A nanobody against a DUF2577 domain-containing protein

An aspartate on a loop, beside a hydrophobic stretch of strands, marked this site on a DUF2577 domain-containing protein from Eubacteriales Family XIII. Incertae Sedis. The structures were modelled rather than measured, so take every effect on binding as a prediction.

The target sequence: MAYETDLAKEFKKRDNEKPIGNIVGRVVAGLPDIKVSILDDNVILGKDKLYCCNSLLSHDKQASIRLTASTDTQQEHSHSININTDCSLTFSIGLNIGDLVLLQHSSDGTKWFIVDKITKL

The starting nanobody: QVQLVESGGGLVQAGGSLRLSCGASGTGFILNLMGWYRQASGKQRELVASITKYGGTEYADSVKGRFTISRDNAKNTVYLQMNSLKPEDTAVYYCKAERWRGPDTDPYWGQGTQVTVSS

In silico complex, binder last:
Amino acid sequence: MAYETDLAKEFKKRDNEKPIGNIVGRVVAGLPDIKVSILDDNVILGKDKLYCCNSLLSHDKQASIRLTASTDTQQEHSHSININTDCSLTFSIGLNIGDLVLLQHSSDGTKWFIVDKITKL
Amino acid sequence: QVQLVESGGGLVQAGGSLRLSCGASGTGFILNLMGWYRQASGKQRELVASITKYGGTEYADSVKGRFTISRDNAKNTVYLQMNSLKPEDTAVYYCKAERWRGPDTDPYWGQGTQVTVSS
């Protein structure tokens, strides 16, 4: 497929004028077949060219929760609550259609890294 | 001036089907995102389904497998095929579209069409 070659040619055209900076993309299809639009929709990056920071992916982590609390004291009575347990925390993080993402690319333009989601203020 | 016009709502028995359409006019561009939201009486408006001009789709969990979103880019028209309808699907269905200008988003809303699913 000539898709990667075309992108590399586009970035070579731009090298002589300014340093290549970070690129803003837009998610146009979510996981598992993620697609990200760049350059005002002139280029669509598919999962074969995309890498993503793990923090942006939904995942479970094992954790221990330690919680100590007391009920209100009323007439000299209060009770302690002590919780010390293992649990599974689910982090529901994802790349949703319409999300803006900050992208970086390899020097030859063939690999693209989703660094973080961003919001215009 | 972009205008969105919904059609296809109505009254249907549970288990039945409806097909909603939403056409956009007053544009010189293909809308980046089109989709459907719904609002039942006394509830917050919620996303039902959306589709990008590149075919990426998103569905609410409550409608997955029953509803199918599609679009015709040349007509700037989005469709929602609603099968196996339940009384819980009763709501006003609103078309929403977005134009993306780099990092900027211009939202557009239709006036809504009533869908009523009887037992």

Numbering ran sequentially along each chain, without an antibody scheme. At the start, the binder's N32 in CDR1 and K53 and Y54 in CDR2 gathered around that aspartate, the target's D41. The binder's L33, T52 and W100 covered a patch formed by the target's V28, I97 and G98, while the rest of CDR3 reached the target's R26, L100 and K120. Every swap was made in the binder, on the best design so far, which I'll call the baseline.

1. The way I see it, Y54F/G102K/D104E was a predicted loss for binding. Phenylalanine kept the packing at CDR2 position 54 but had no hydroxyl to hydrogen-bond with the target's D41. In CDR3, positions 102 and 104 lost their backbone hydrogen bonds to the target's R26, and the salt bridge to its K120 went too, although glutamate preserved the charge.

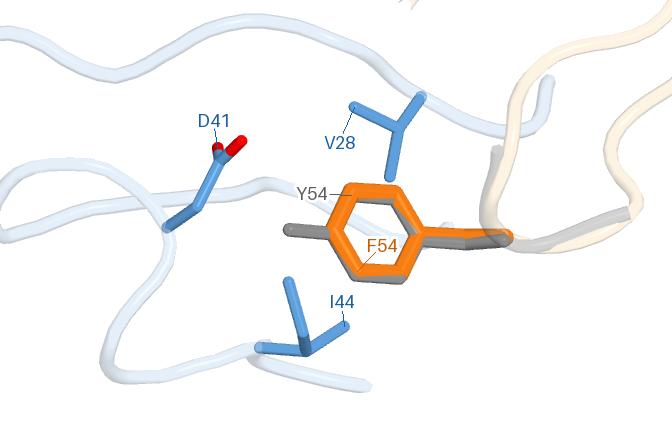
Y54F beside target V28, D41 and I44, with the old side chain gray, the new one orange and target residues blue. The close-ups each come from a single predicted structure, whose polar contacts are dashed; the text goes by what most predictions agree on, which may be fewer bonds.

2. Relative to the baseline, S50P/G56F/D104I seemed to favor complex formation in the model. In CDR2, P50 gained contact with the target's I97, and F56 spread over its V28, A29, K35 and I44, where glycine had offered almost nothing. I104 gave up the salt bridge but still lay against target K120. Covering more nonpolar surface probably helped, though no swap was tested alone. This became the baseline.

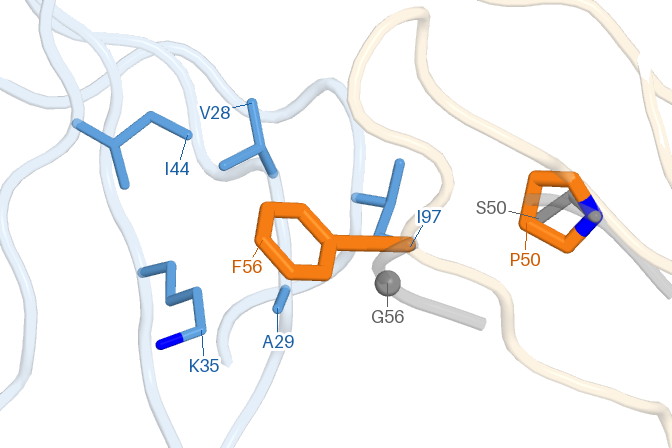
G56F and S50P with target V28, A29, K35, I44 and I97.

3. Y54W/P103A left predicted binding about unchanged. The larger ring reached the target's V28 but made no hydrogen bond to its D41, and the binder's K53 let go of that aspartate too. In CDR3, A103 settled against target L100, which proline had only brushed. Gains and losses may have cancelled, and the baseline stayed.

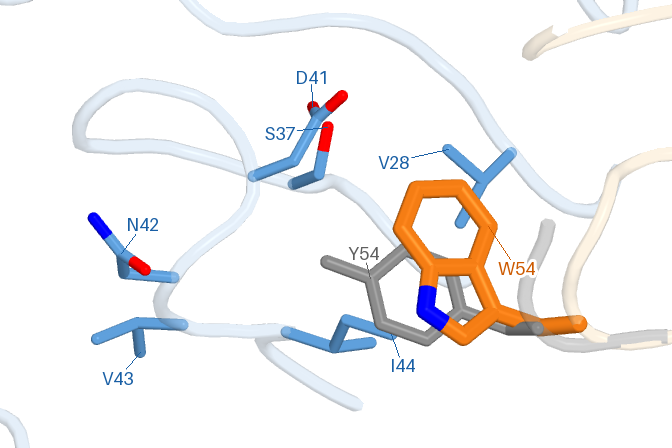
Y54W among target V28, D41, N42 and I44.

4. For N32S/L33Q/Y54D, the computed verdict was much weaker binding. Neither S32 nor D54 held on to the target's D41, and Q33 only grazed its I97, where leucine had packed. Replacing an aromatic ring with a negative charge near another aspartate was plausibly costly.

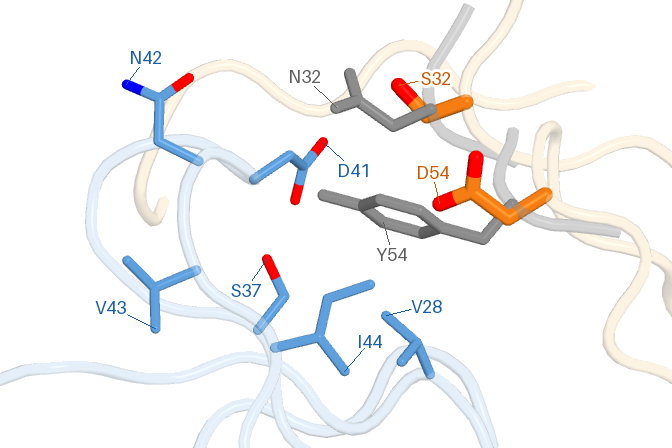
Y54D and N32S near target V28, D41 and I44.

5. I read W100Y/P103I/T105I as a large predicted loss. The model could no longer place the nanobody reliably, so there were no new contacts to inspect. These CDR3 swaps removed a tryptophan that had spanned the target's R26, V28, D41 and G98, and a threonine that had hydrogen-bonded to that arginine.

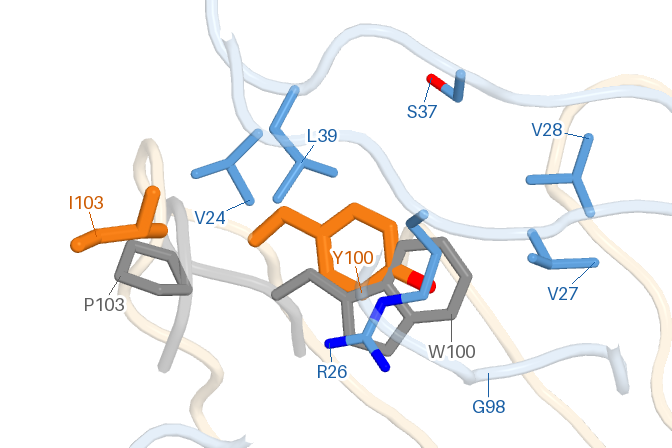
W100Y and P103I near target V24, R26, V28 and G98.

6. Against the baseline, T52G/Y54I appeared to strongly disfavor the modelled complex. Again, no dependable arrangement emerged. Glycine left no side chain to rest on the target's V28, and isoleucine could not supply tyrosine's hydrogen bonds to its D41, so CDR2 may have lost both supports.

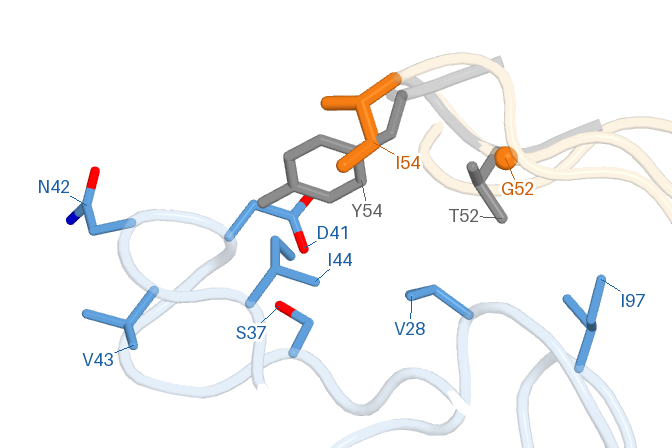
Y54I and T52G near target V28, D41, I44 and I97.

7. E58M/W100Q sharply weakened predicted binding. In CDR2, E58 had hydrogen-bonded to the backbone of the target's G30 and leaned on its I97. In CDR3, glutamine offered far less surface than tryptophan. The variant's position was uncertain, so I can only suspect that the missing ring mattered.

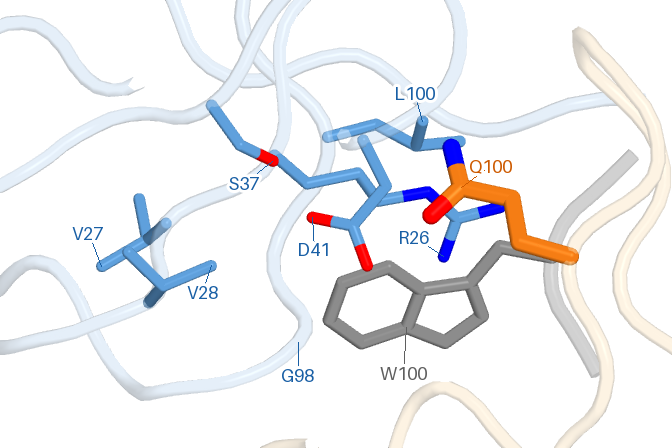
W100Q, laid onto the earlier design's pose, with target R26, V28, D41 and G98.

8. The call on T52D/T57H was a steep fall in expected binding, with no trustworthy placement. The binder's T57 had scarcely met the target's I97, whereas T52 had sat on its V28. My guess is that a carboxylate was poorly suited to that nonpolar spot.

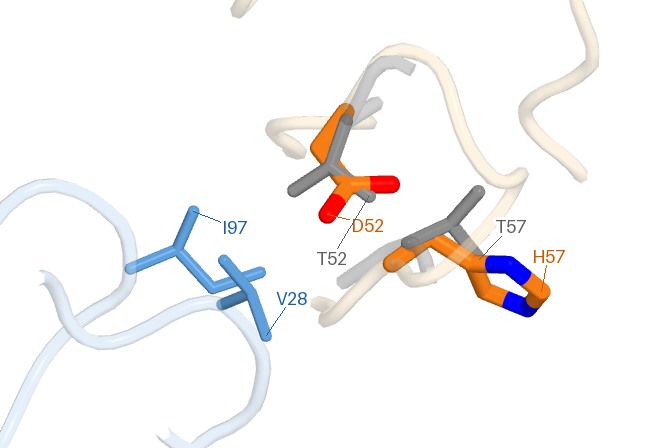
T52D and T57H beside target V28 and I97.

9. To my eye, K53N/P103D was a loss for predicted binding. Lysine had given the target's D41 a salt bridge, a hydrogen bond to its backbone and some packing, while the shorter, neutral asparagine made no lasting contact. D103 did reach target L100, but that apparently fell short of compensating.

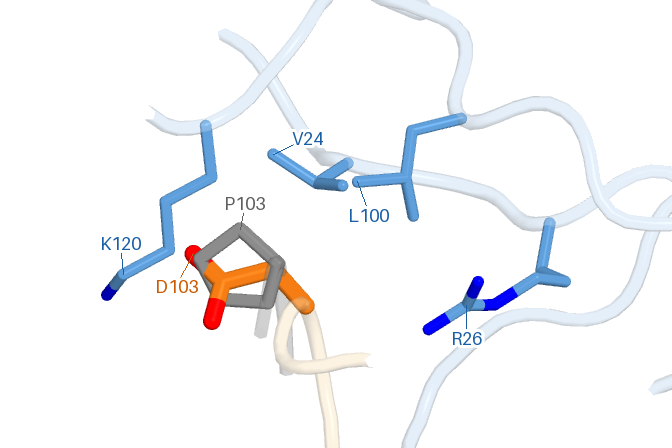
P103D with target V24, R26, L100 and K120.

10. Compared with the baseline, T52R/F56L seemed to make the complex far less favorable, and the model found no convincing fit. Arginine may have been too long and too charged for threonine's place on the target's V28. Leucine also lacked the broad face that F56 had laid across the neighboring strands.

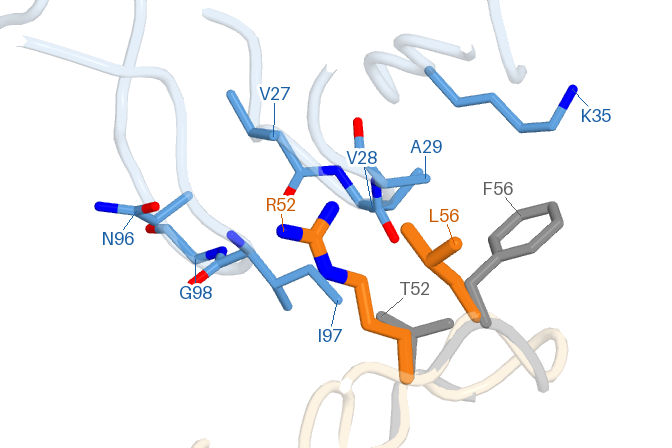
F56L and T52R, laid onto the earlier design's pose, with target V28, A29, K35 and I97.

11. L33A/Y54L greatly weakened computed binding. Alanine no longer reached the target's I97, and L54 kept only its I44. The binder's N32 and W100 also lost touch with target D41, which suggested that the disturbance spread beyond the swapped positions.

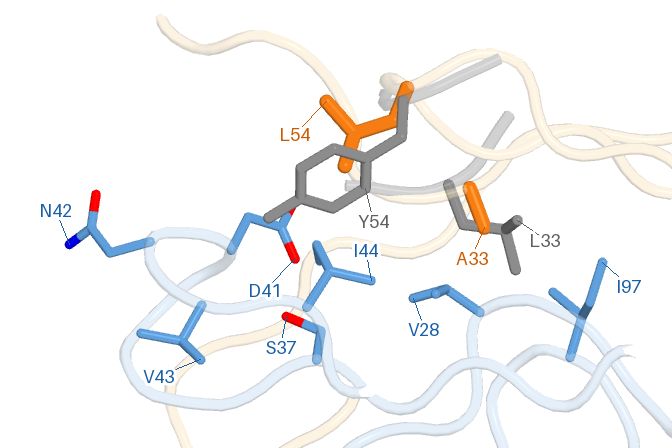
Y54L and L33A near target V28, D41, I44 and I97.

12. On L33Q/T52S/Y54F, the prediction came back much weaker. Q33 still lay on the target's I97, and F54 on its V28, D41 and I44, but tyrosine's hydrogen bonds were gone. Serine, a methyl group short of threonine, hardly reached target V28. Keeping a ring at 54 was not enough in this company.

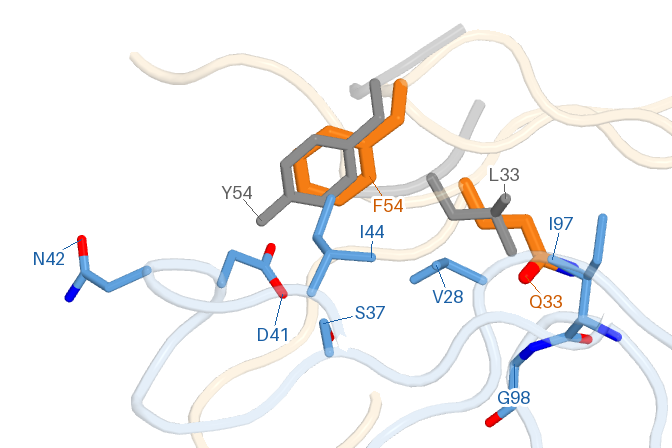
Y54F and L33Q with target V28, D41, I44 and I97.

13. As I see it, L33F/Y54I was a heavy loss for modelled binding. F33 preserved leucine's contact with the target's I97, while I54 held its I44 and abandoned D41. That pointed toward position 54, where hydrophobic character alone seemed insufficient.

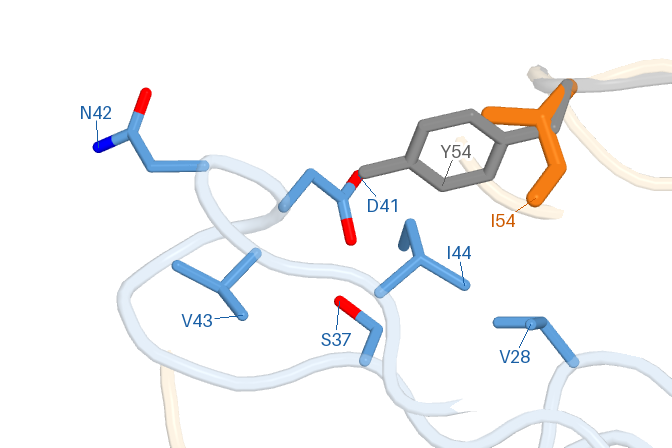
Y54I among target V28, D41 and I44.

14. Next to the baseline, N32R/F56Y/I104Q seemed to disfavor the predicted complex. R32 formed a salt bridge with the target's D41, but the binder's K53 and Y54 lost their hydrogen bonds to that residue's backbone. Y56 slipped off target I44, and Q104 off target K120. The new charge pair apparently did not repay those losses.

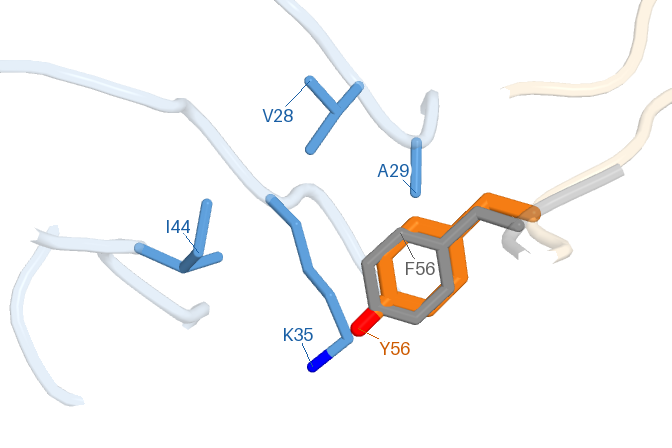
F56Y against target V28, A29, K35 and I44.

15. N32Q/F56H/T105S was predicted to weaken binding considerably. The longer Q32 lost asparagine's hydrogen bond to the target's D41, and the smaller, more polar H56 missed its I44. S105 kept the hydrogen bond to target R26, making it the least likely culprit.

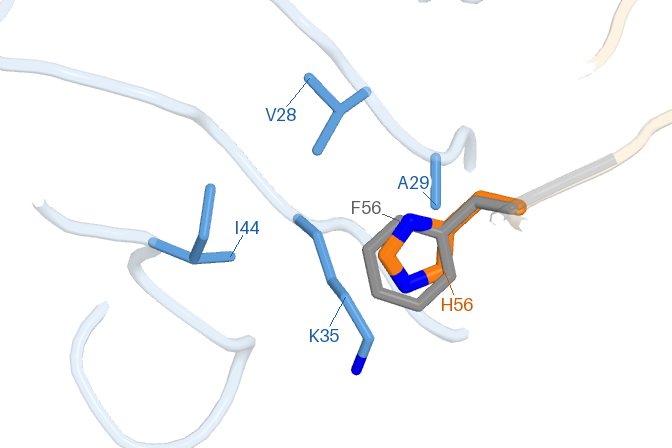
F56H against target V28, A29, K35 and I44.

16. For T52V/Y54W, the computed verdict was improved binding. Valine kept threonine's branched shape on the target's V28, with a methyl replacing the hydroxyl. W54 covered target V28, D41, N42 and I44 and, unlike in round 3, hydrogen-bonded to D41, while the binder's K53 held on. L33 lost contact with target I97. The benefit may have depended on the pairing, and both swaps entered the baseline.

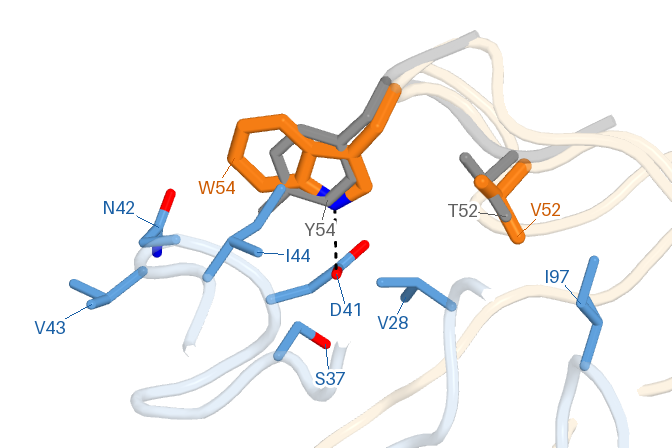
Y54W and T52V with target V28, D41, N42, I44 and I97.

17. I'd call V52T/W54Y/F56A a large predicted loss. This amounted to the round 2 design with alanine at 56, which touched only the target's A29. T52 hydrogen-bonded to the backbone of target V28, but neither Y54 nor A56 covered target I44, and P50 left target I97. Shrinking both aromatic side chains probably stripped away too much packing.

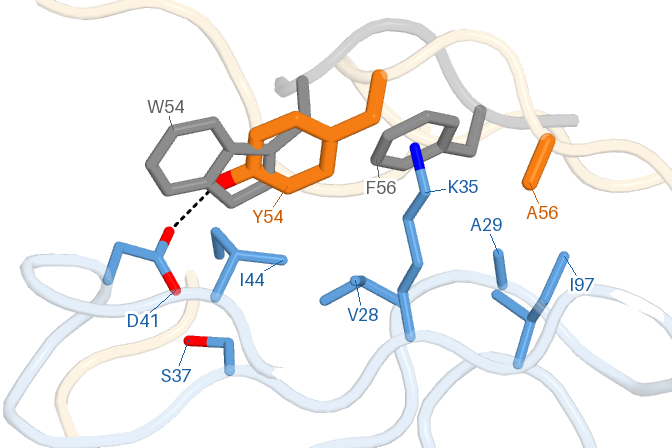
W54Y and F56A with target V28, A29, K35, D41 and I44.

18. Relative to the baseline, W54Y/F56G/P103A seemed to strongly disfavor binding in the model. Y54 merely rested against the target's D41, and glycine gave up phenylalanine's hold on the strands. Position 103 stayed peripheral as alanine. Since V52 remained, valine evidently could not carry this combination.

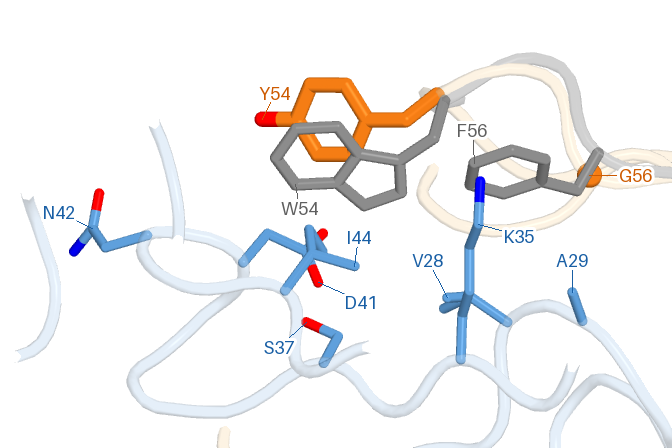
W54Y and F56G with target V28, A29, K35, D41 and I44.

19. P50N/I104L weakened predicted binding. Leucine kept isoleucine's contacts with the target's R26 and K120. N50 lost target I97, and although the binder's L33, V52 and E58 picked that residue up, K53 released target D41. Removing proline may have shifted CDR2, but the contacts did not establish that.

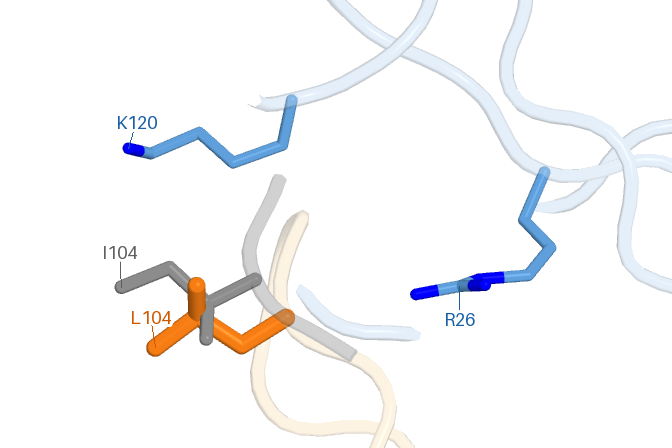
I104L beside target R26 and K120.

The best design overall came from round 16 and carried S50P/T52V/Y54W/G56F/D104I. Its predicted binding was far better than the start's, with moderate confidence in the modelled interface.

Its sequence: QVQLVESGGGLVQAGGSLRLSCGASGTGFILNLMGWYRQASGKQRELVAPIVKWGFTEYADSVKGRFTISRDNAKNTVYLQMNSLKPEDTAVYYCKAERWRGPITDPYWGQGTQVTVSS

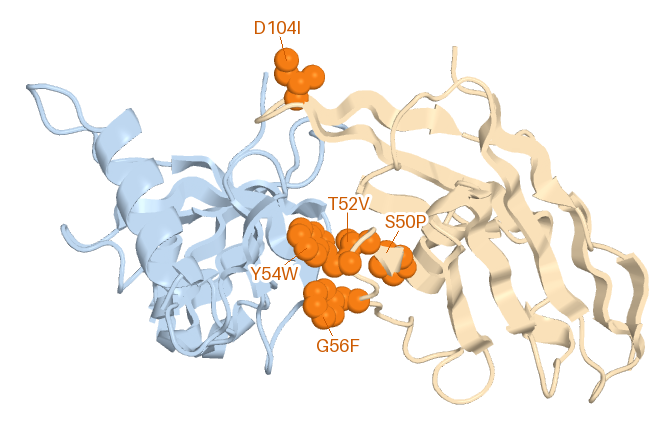
The whole final complex, with the target pale blue, the binder pale orange and side chains that differ from the start as orange spheres.

So what did this target want? The predictions favored nonpolar cover from CDR2: proline at 50 against the target's I97, a small branched side chain at 52 on its V28, and phenylalanine at 56 across V28, A29, K35 and I44. At 54 they favored an aromatic ring able to donate a hydrogen bond, best of all tryptophan paired with V52.

Around the target's D41, they favored keeping the binder's N32 and positively charged K53. In CDR3, they favored retaining the broad ring of W100, along with hydrogen bonds to target R26 from T105 and the backbones of G102 and I104. A salt bridge to target K120 appeared dispensable.

The predictions disfavored designs with glycine, serine or a charge at 52, a nonaromatic residue or phenylalanine at 54, a smaller or more polar residue at 56, or a replacement for W100. Because the swaps always came in groups, these preferences remain inferences about combinations.